# Mutating a minibinder against a bacterial HTH merR-type domain-containing protein

The target was a bacterial HTH merR-type domain-containing protein.

Target sequence: MLIGQLAERTGVSERQLRYYEQAGLLSSRRRDNGYRDYDDSAERTVRQIRALLAAGLPVRLIRQVLPCALGDGSLRPCPGVLEALRGQLDRLDRRAAELADARQILRHTIAVAENASVRP

Starting minibinder sequence: MSEREKLEIFREALLELREKIRRAKDKEERDRLFDEAFREMIERGLPEEYFMILIQGIDEKEKNAGDEEEKRRAIDEAFDAILERIERRLQ

The two are predicted to dock like this:
């Protein structure tokens, strides 16, 4: 498929698809007319790139994970990928804990303020 | 170079790019500036993921913009968002 069709199917702009390619995350072949041609797996690859970016992975780690990803969502063994993924998960877990703490502080502060409003 | 040092350098590069974008005469010049900045970031080994997030944010906001002023506001908002995200990471 051409870049415009891939962009439409994925909701990712053609500019962003070019950037994915420049960063080594996405590949294409040239047609006889010189246009980029993407195979049937490209749509899945773009979706994987978007998901990994949303999870906060750096491009270097995404580049390592993509070749290890199978079409069914499983991974084949890749050196260092598991350790890197665990590190990213640990970071996300710490962020989640901080957010949970902040939510509790806010809930308590609101409760105190509501009691103060009832009895000025 | 550490991840933190790369992020600090990237933040400064984004601030410079933002000013160039604000001075750009039209969309064609803005697009050229973004493409040039991305190429430079790859060459310098800077964290491309933040630039890709910035561009995704601009693309999403521009879809809803009605005129050039709204597009420029959307671009500024996207820069604000990514710079705030970087600052959280540096803390």
């Amino acid at each position: 498929m051409l870049i415009g069709q891939l962009a439409e199917r994925t909701g990712v702009s053609e500019r962003q698809l070019r950037y994915y390619e420049q960063a080594g995350l996405l590949s294409s072949r040239r047609r006889d007319n010189g246009y980029r041609d993407y195979d049937d797996s490209a749509e899945r690859t773009v979706r994987q790139i978007r998901a990994l970016l949303a999870a906060g992975l750096p491009v270097r780690l995404i580049r390592q994970v993509l070749p290890c990803a199978l079409g069914d969502g499983s991974l084949r063994p890749c050196p260092g990928v598991l350790e890197a993924l665990r590190g990213q998960l640990d970071r996300l877990d710490r962020r989640a804990a901080e957010l949970a703490d902040a939510r509790q502080i806010l809930r308590h502060t609101i409760a105190v303020a509501e009691n103060a409003s009832v009895r000025p | 170079m550490s991840e933190r040092e790369k992020l600090e350098i990237f933040r400064e590069a984004l601030l410079e790019l933002r000013e160039k974008i604000r001075r750009a005469k039209d969309k064609e010049e803005r697009d050229r500036l973004f493409d040039e900045a991305f190429r430079e970031m790859i060459e310098r080994g800077l964290p491309e993921e933040y630039f890709m997030i910035l561009i995704q944010g601009i693309d999403e906001k521009e879809k809803n913009a009605g005129d050039e002023e709204e597009k420029r506001r959307a671009i500024d908002e996207a820069f604000d968002a990514i710079l705030e995200r970087i600052e959280r990471r540096l803390q």

All structures and outcomes described here were computed predictions, and binding was never measured.

## 1. E49I and K63S

The first candidate, E49I with K63S, was predicted to be severely damaging. In the parent, the starting design, Glu49 in helix 3 lay against target Pro58 and hydrogen-bonded to the backbone of target Val59, while Lys63 only grazed target Gly11. The candidate could not be placed reliably on the target. Isoleucine cannot make that side-chain hydrogen bond, a plausible cause, although the mutations were not separated.

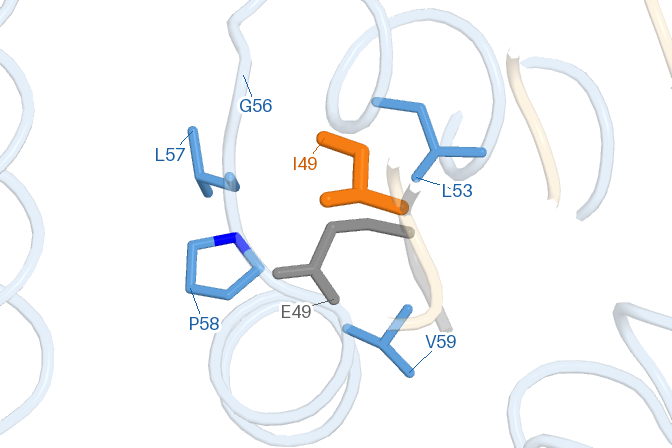
E49I near target Pro58 and Val59, with the old side chain in gray, the new one in orange and target residues in blue. Dashes in these pictures mark polar contacts in a single prediction; a bond that most other predictions lack is treated as absent in the text.

## 2. I55K and Q56A

Together, I55K and Q56A were expected to reduce affinity. Binder Ile55, in helix 3, had packed against target Arg15, Gln16 and Tyr19, whereas its neighbor Gln56 only brushed target Gln16 and Arg50. No trustworthy complex emerged. Lysine may have been a poor substitute because it brought positive charge into a packing site beside an arginine.

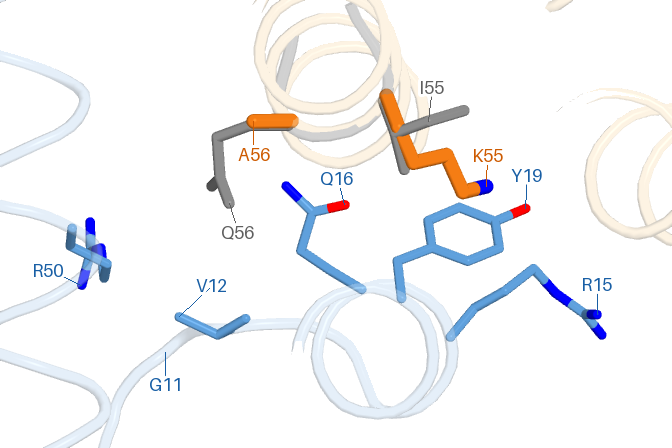
I55K and Q56A with target Arg15, Gln16, Tyr19 and Arg50.

## 3. K6W and D35Y

The modelled interface deteriorated sharply with K6W and D35Y. Binder Lys6, in helix 1, had sat near the similarly charged target Arg60. Asp35, in helix 2, had formed a salt bridge with target Arg18 and hydrogen bonds with target Tyr19. The candidate's position was uncertain, so either bulky aromatic could have been responsible, and the parent was kept.

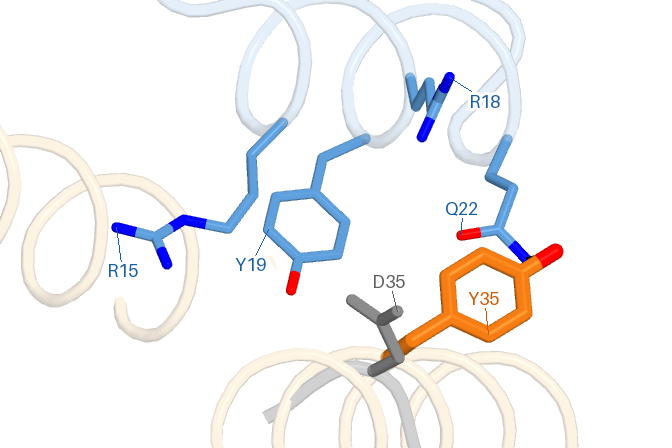
D35Y beside target Arg15, Arg18, Tyr19 and Gln22.

## 4. E48L and R85Y

E48L with R85Y was predicted to improve binding. In binder helix 3, Glu48 had contacted target Val59 and paired with target Arg63; leucine gave up the salt bridge and rested on target Ala23. In helix 4, Tyr85 skimmed target Gly56, as the arginine had, and also target Arg95. A nonpolar side chain may have suited the alanine and valine surface, but removing positive charge from helix 4 could also have helped. This candidate became the parent.

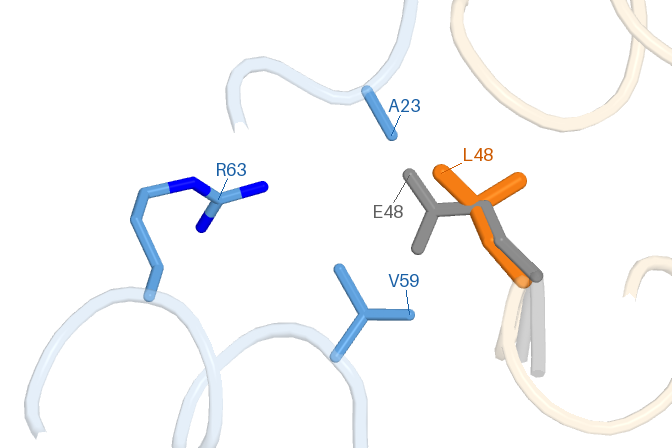
E48L with target Ala23, Val59 and Arg63.

## 5. L48W and F51R

Combining L48W and F51R was predicted to impair binding severely. These helix 3 mutations replaced the leucine on target Ala23 and the phenylalanine on target Tyr19, and left no dependable binding arrangement. Tryptophan may have been too large, or arginine a poor replacement for a ring facing an already positive surface.

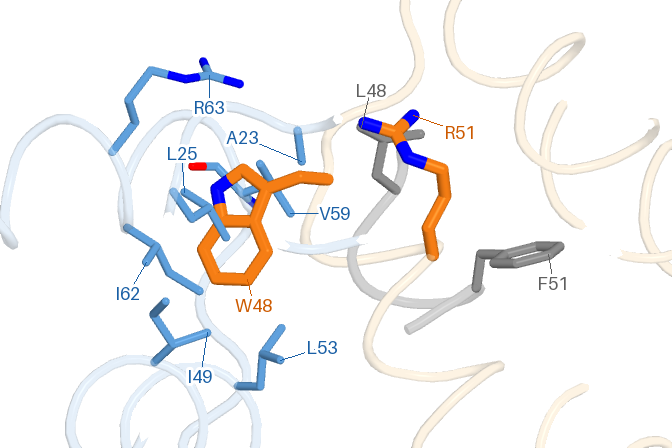
L48W and F51R, laid onto the parent's pose, with target Ala23, Leu25, Leu53 and Val59.

## 6. M52L

The single mutation M52L was expected to enhance affinity. Binder Met52, in helix 3, had packed against target Tyr20, Leu25 and Leu53. Leucine kept the Tyr20 and Leu53 contacts, exchanged Leu25 for Tyr19, and preserved the hydrogen bond from its own backbone to target Gln16. Its shorter, branched side chain probably fitted this hydrophobic patch better.

Elsewhere, binder Asp35 lost its salt bridge to target Arg18, and binder Arg89 no longer sat close to the like charge of target Arg91. M52L was carried forward.

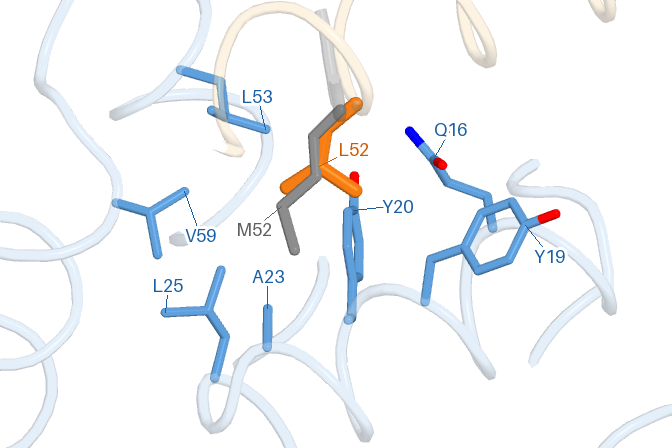
M52L among target Gln16, Tyr19, Tyr20, Leu25 and Leu53.

## 7. Q56E

Q56E was predicted to be tolerated, with no clear gain. Binder Gln56 had made only glancing contact with target Gln16, Tyr20 and Arg50, while glutamate formed a salt bridge with Arg50. Binder Lys6 also came near target Arg60, an unfavorable pairing. The cost of stripping water from charged groups may have offset the new bridge, and the parent was retained.

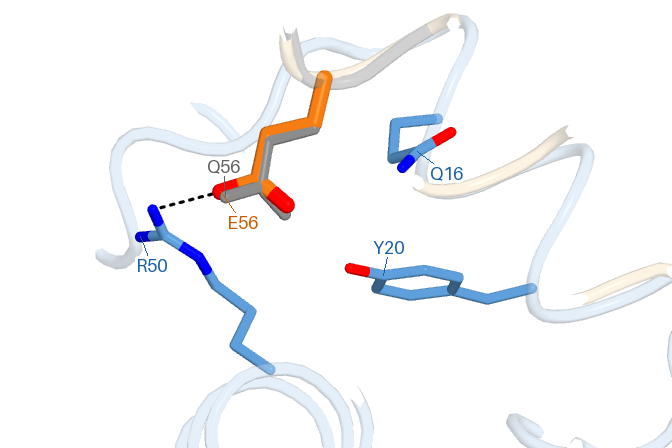
Q56E with target Gln16, Tyr20 and Arg50.

## 8. E8K and I58V

With E8K and I58V, the modelled interface neither improved nor deteriorated. Binder position 8, in helix 1, had no consistent target contact with either charge. At position 58 in helix 3, valine touched target Arg15 as lightly as isoleucine had. Both sites appeared peripheral, and neither mutation was kept.

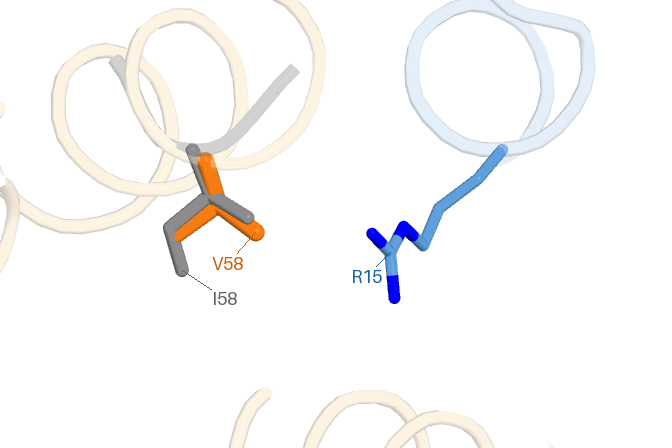
I58V near target Arg15.

## 9. Q56E and R89E

Pairing Q56E with R89E was expected to leave affinity about the same. Binder Glu56 again bridged to target Arg50. In helix 4, Arg89 had just reached target Gly56, and the glutamate found no steady partner. The added negative charge brought no evident benefit, so the parent stood.

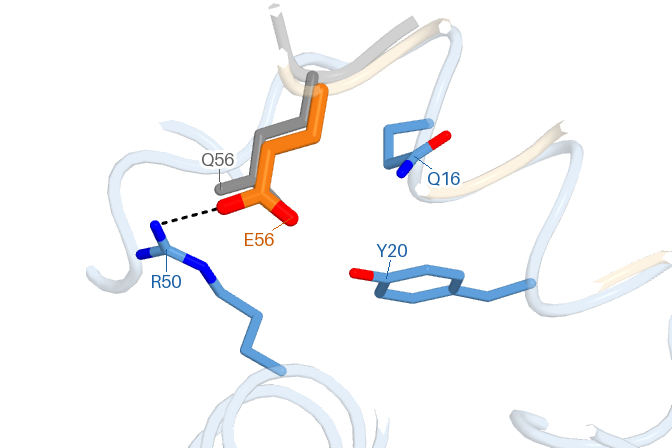
Q56E alongside target Gln16, Tyr20 and Arg50.

## 10. F10A and I53L

F10A with I53L was predicted to be advantageous. Binder position 10, in helix 1, made no lasting target contact before or after. In helix 3, Ile53 had also lacked one, but the new leucine packed against the target's own Leu53. Binder Arg89 gained a hydrogen bond to the backbone of target Gly56, while returning close to target Arg91.

Leucine branches farther from the backbone than isoleucine, which may have let it extend the hydrophobic patch. An indirect contribution from F10A could not be excluded. Both mutations entered the new parent.

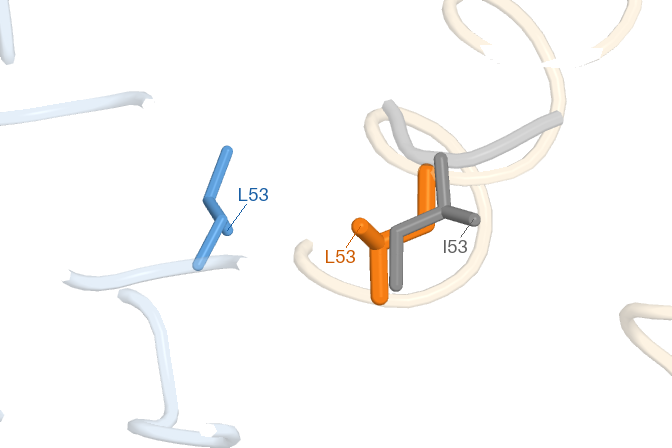
The binder's I53L mutation next to target Leu53.

## 11. I55V

Predicted binding was essentially unchanged by I55V. The smaller binder side chain kept its packing on target Gln16 and Tyr19 but lost that on Arg15. The first two contacts apparently sufficed, although the parent's isoleucine was retained.

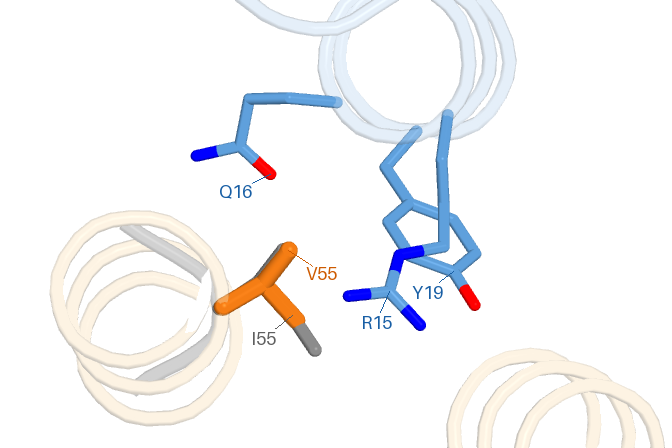
I55V with target Arg15, Gln16 and Tyr19.

## 12. E62L and Y85Q

E62L and Y85Q were predicted to be tolerated together, without advantage. Binder Glu62 in helix 3 and Tyr85 in helix 4 had only brushed target Arg15 and Gly56, respectively, and neither replacement held a contact. Binder Ile55 stopped packing on target Arg15, and binder Arg89 traded its hydrogen bond to target Gly56 for packing on target Arg91. These contacts seemed dispensable, and the parent remained.

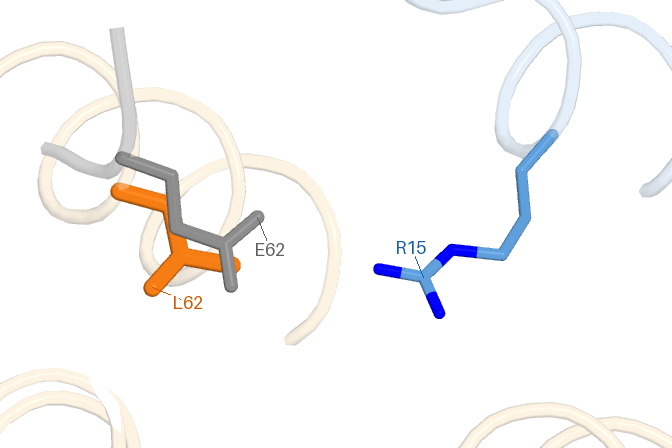
E62L near target Arg15.

## 13. D35E

D35E was expected neither to enhance nor to reduce affinity. Binder Asp35 had hydrogen-bonded to target Tyr19 through both side chain and backbone. The longer glutamate bonded to target Gln22 instead. One polar partner may have compensated for the other, and aspartate stayed.

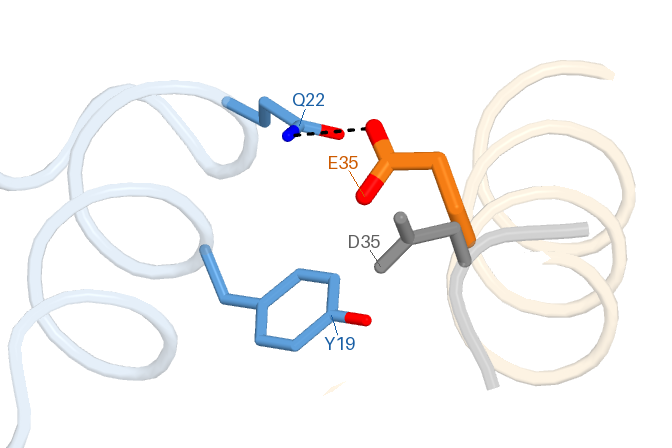
D35E with target Tyr19 and Gln22.

## 14. D35I and F51V

The modelled interface deteriorated with D35I and F51V. Binder Ile35 kept the backbone hydrogen bond to target Tyr19 but could not make the side-chain one. Val51 lost the packing that Phe51 had provided on the same tyrosine. Because D35E had given up the Tyr19 bonds without penalty, the missing ring was the likelier cause, though losing a polar group at position 35 may also have mattered. The candidate was set aside.

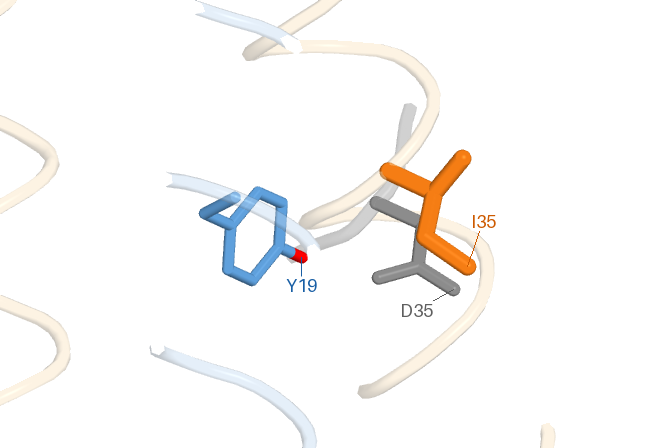
D35I beside target Tyr19.

## 15. F34D and E60D

The combination of F34D and E60D was predicted to be neutral. In binder helix 2, Phe34 had skimmed target Arg15 and Tyr19, and aspartate formed a salt bridge with Arg15. In helix 3, shortening Glu60 reduced its salt bridge with target Arg50 to a faint contact. Gain and loss may have cancelled, or both may have been small. Neither mutation was adopted.

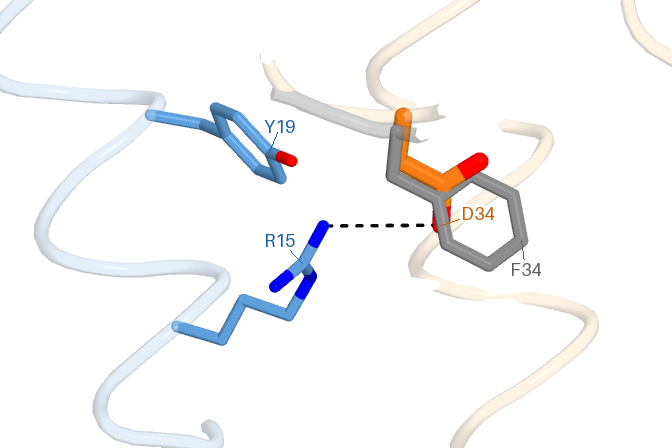
F34D with target Arg15 and Tyr19.

## 16. N64T and R89E

N64T with R89E left predicted affinity much as it was. Binder position 64, in helix 3, had no regular target contact in either form. Glu89 lost the arginine's hydrogen bond to target Gly56 but also removed its like-charge pairing with target Arg91, possibly an even exchange. The parent was kept.

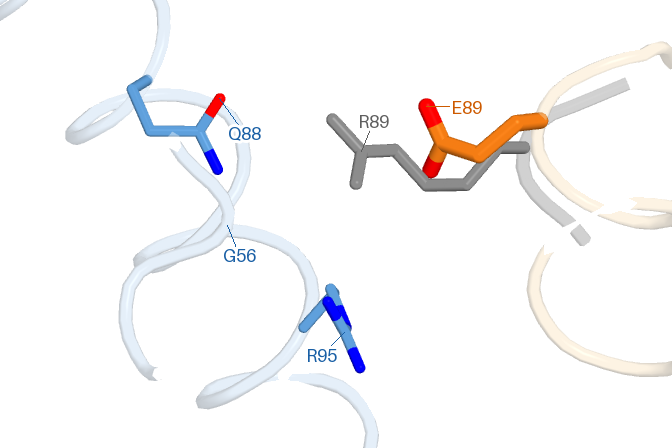
R89E with target Gly56, Gln88 and Arg95.

## 17. Q56E and Y85K

Q56E and Y85K were predicted to be tolerated but brought no improvement. Binder Glu56 once more paired with target Arg50, while Lys85 lacked the tyrosine's light touch on target Gly56. Binder Arg89 packed on target Arg91 and lost its hydrogen bond to that glycine. As before, the extra salt bridge came with no net gain, and the parent was retained.

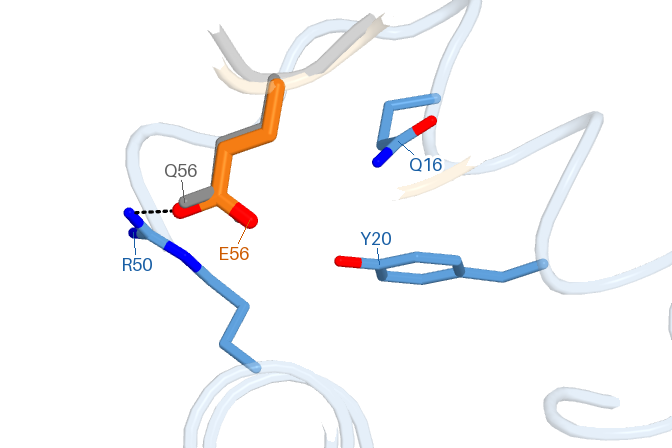
Q56E facing target Gln16, Tyr20 and Arg50.

## The final design and what the target favored

The best design was candidate 10, which carried F10A, E48L, M52L, I53L and R85Y. Its interface was modelled with confidence, and it was predicted to bind far better than the starting design.

Final sequence: MSEREKLEIAREALLELREKIRRAKDKEERDRLFDEAFREMIERGLPLEYFLLLIQGIDEKEKNAGDEEEKRRAIDEAFDAILEYIERRLQ

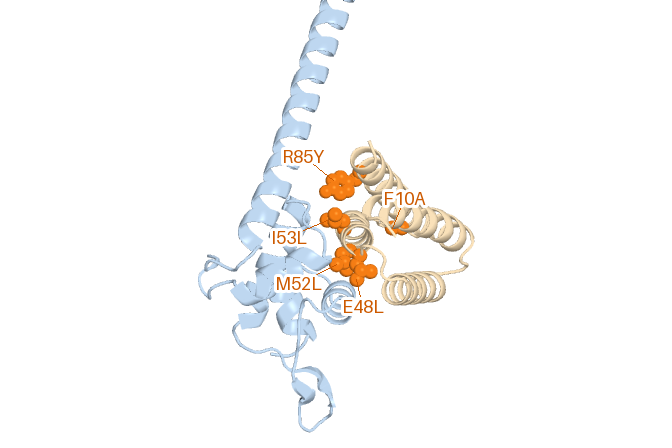
The final complex, with the target in pale blue, the binder in pale orange and side chains that differ from the start as orange spheres.

The predictions favored medium-sized hydrophobic side chains along binder helix 3: Leu48 on target Ala23 and Val59, Leu52 on target Tyr19, Tyr20 and Leu53, and Leu53 on target Leu53. Only M52L was shown to help on its own. Target Tyr19 was also covered by binder Phe38, Phe51 and Ile55, with valine an acceptable alternative at position 55.

Acidic binder residues surrounded this core. Asp31 and Asp59 paired with target Arg15, Glu60 with target Arg50, and Glu3 with target Arg60. Glu49 bonded to the backbone of target Val59, and position 35 accepted either aspartate or glutamate. Candidates with further salt bridges gained nothing overall, and binder positions 85 and 89 tolerated varied side chains.

The predictions argued against positive charge at binder positions 51 and 55, a small side chain at 51, bulky aromatics at 6, 35 and 48, and nonpolar replacements for Asp35 or Glu49. Each of these warnings came from paired mutations, so the individual culprits remained uncertain.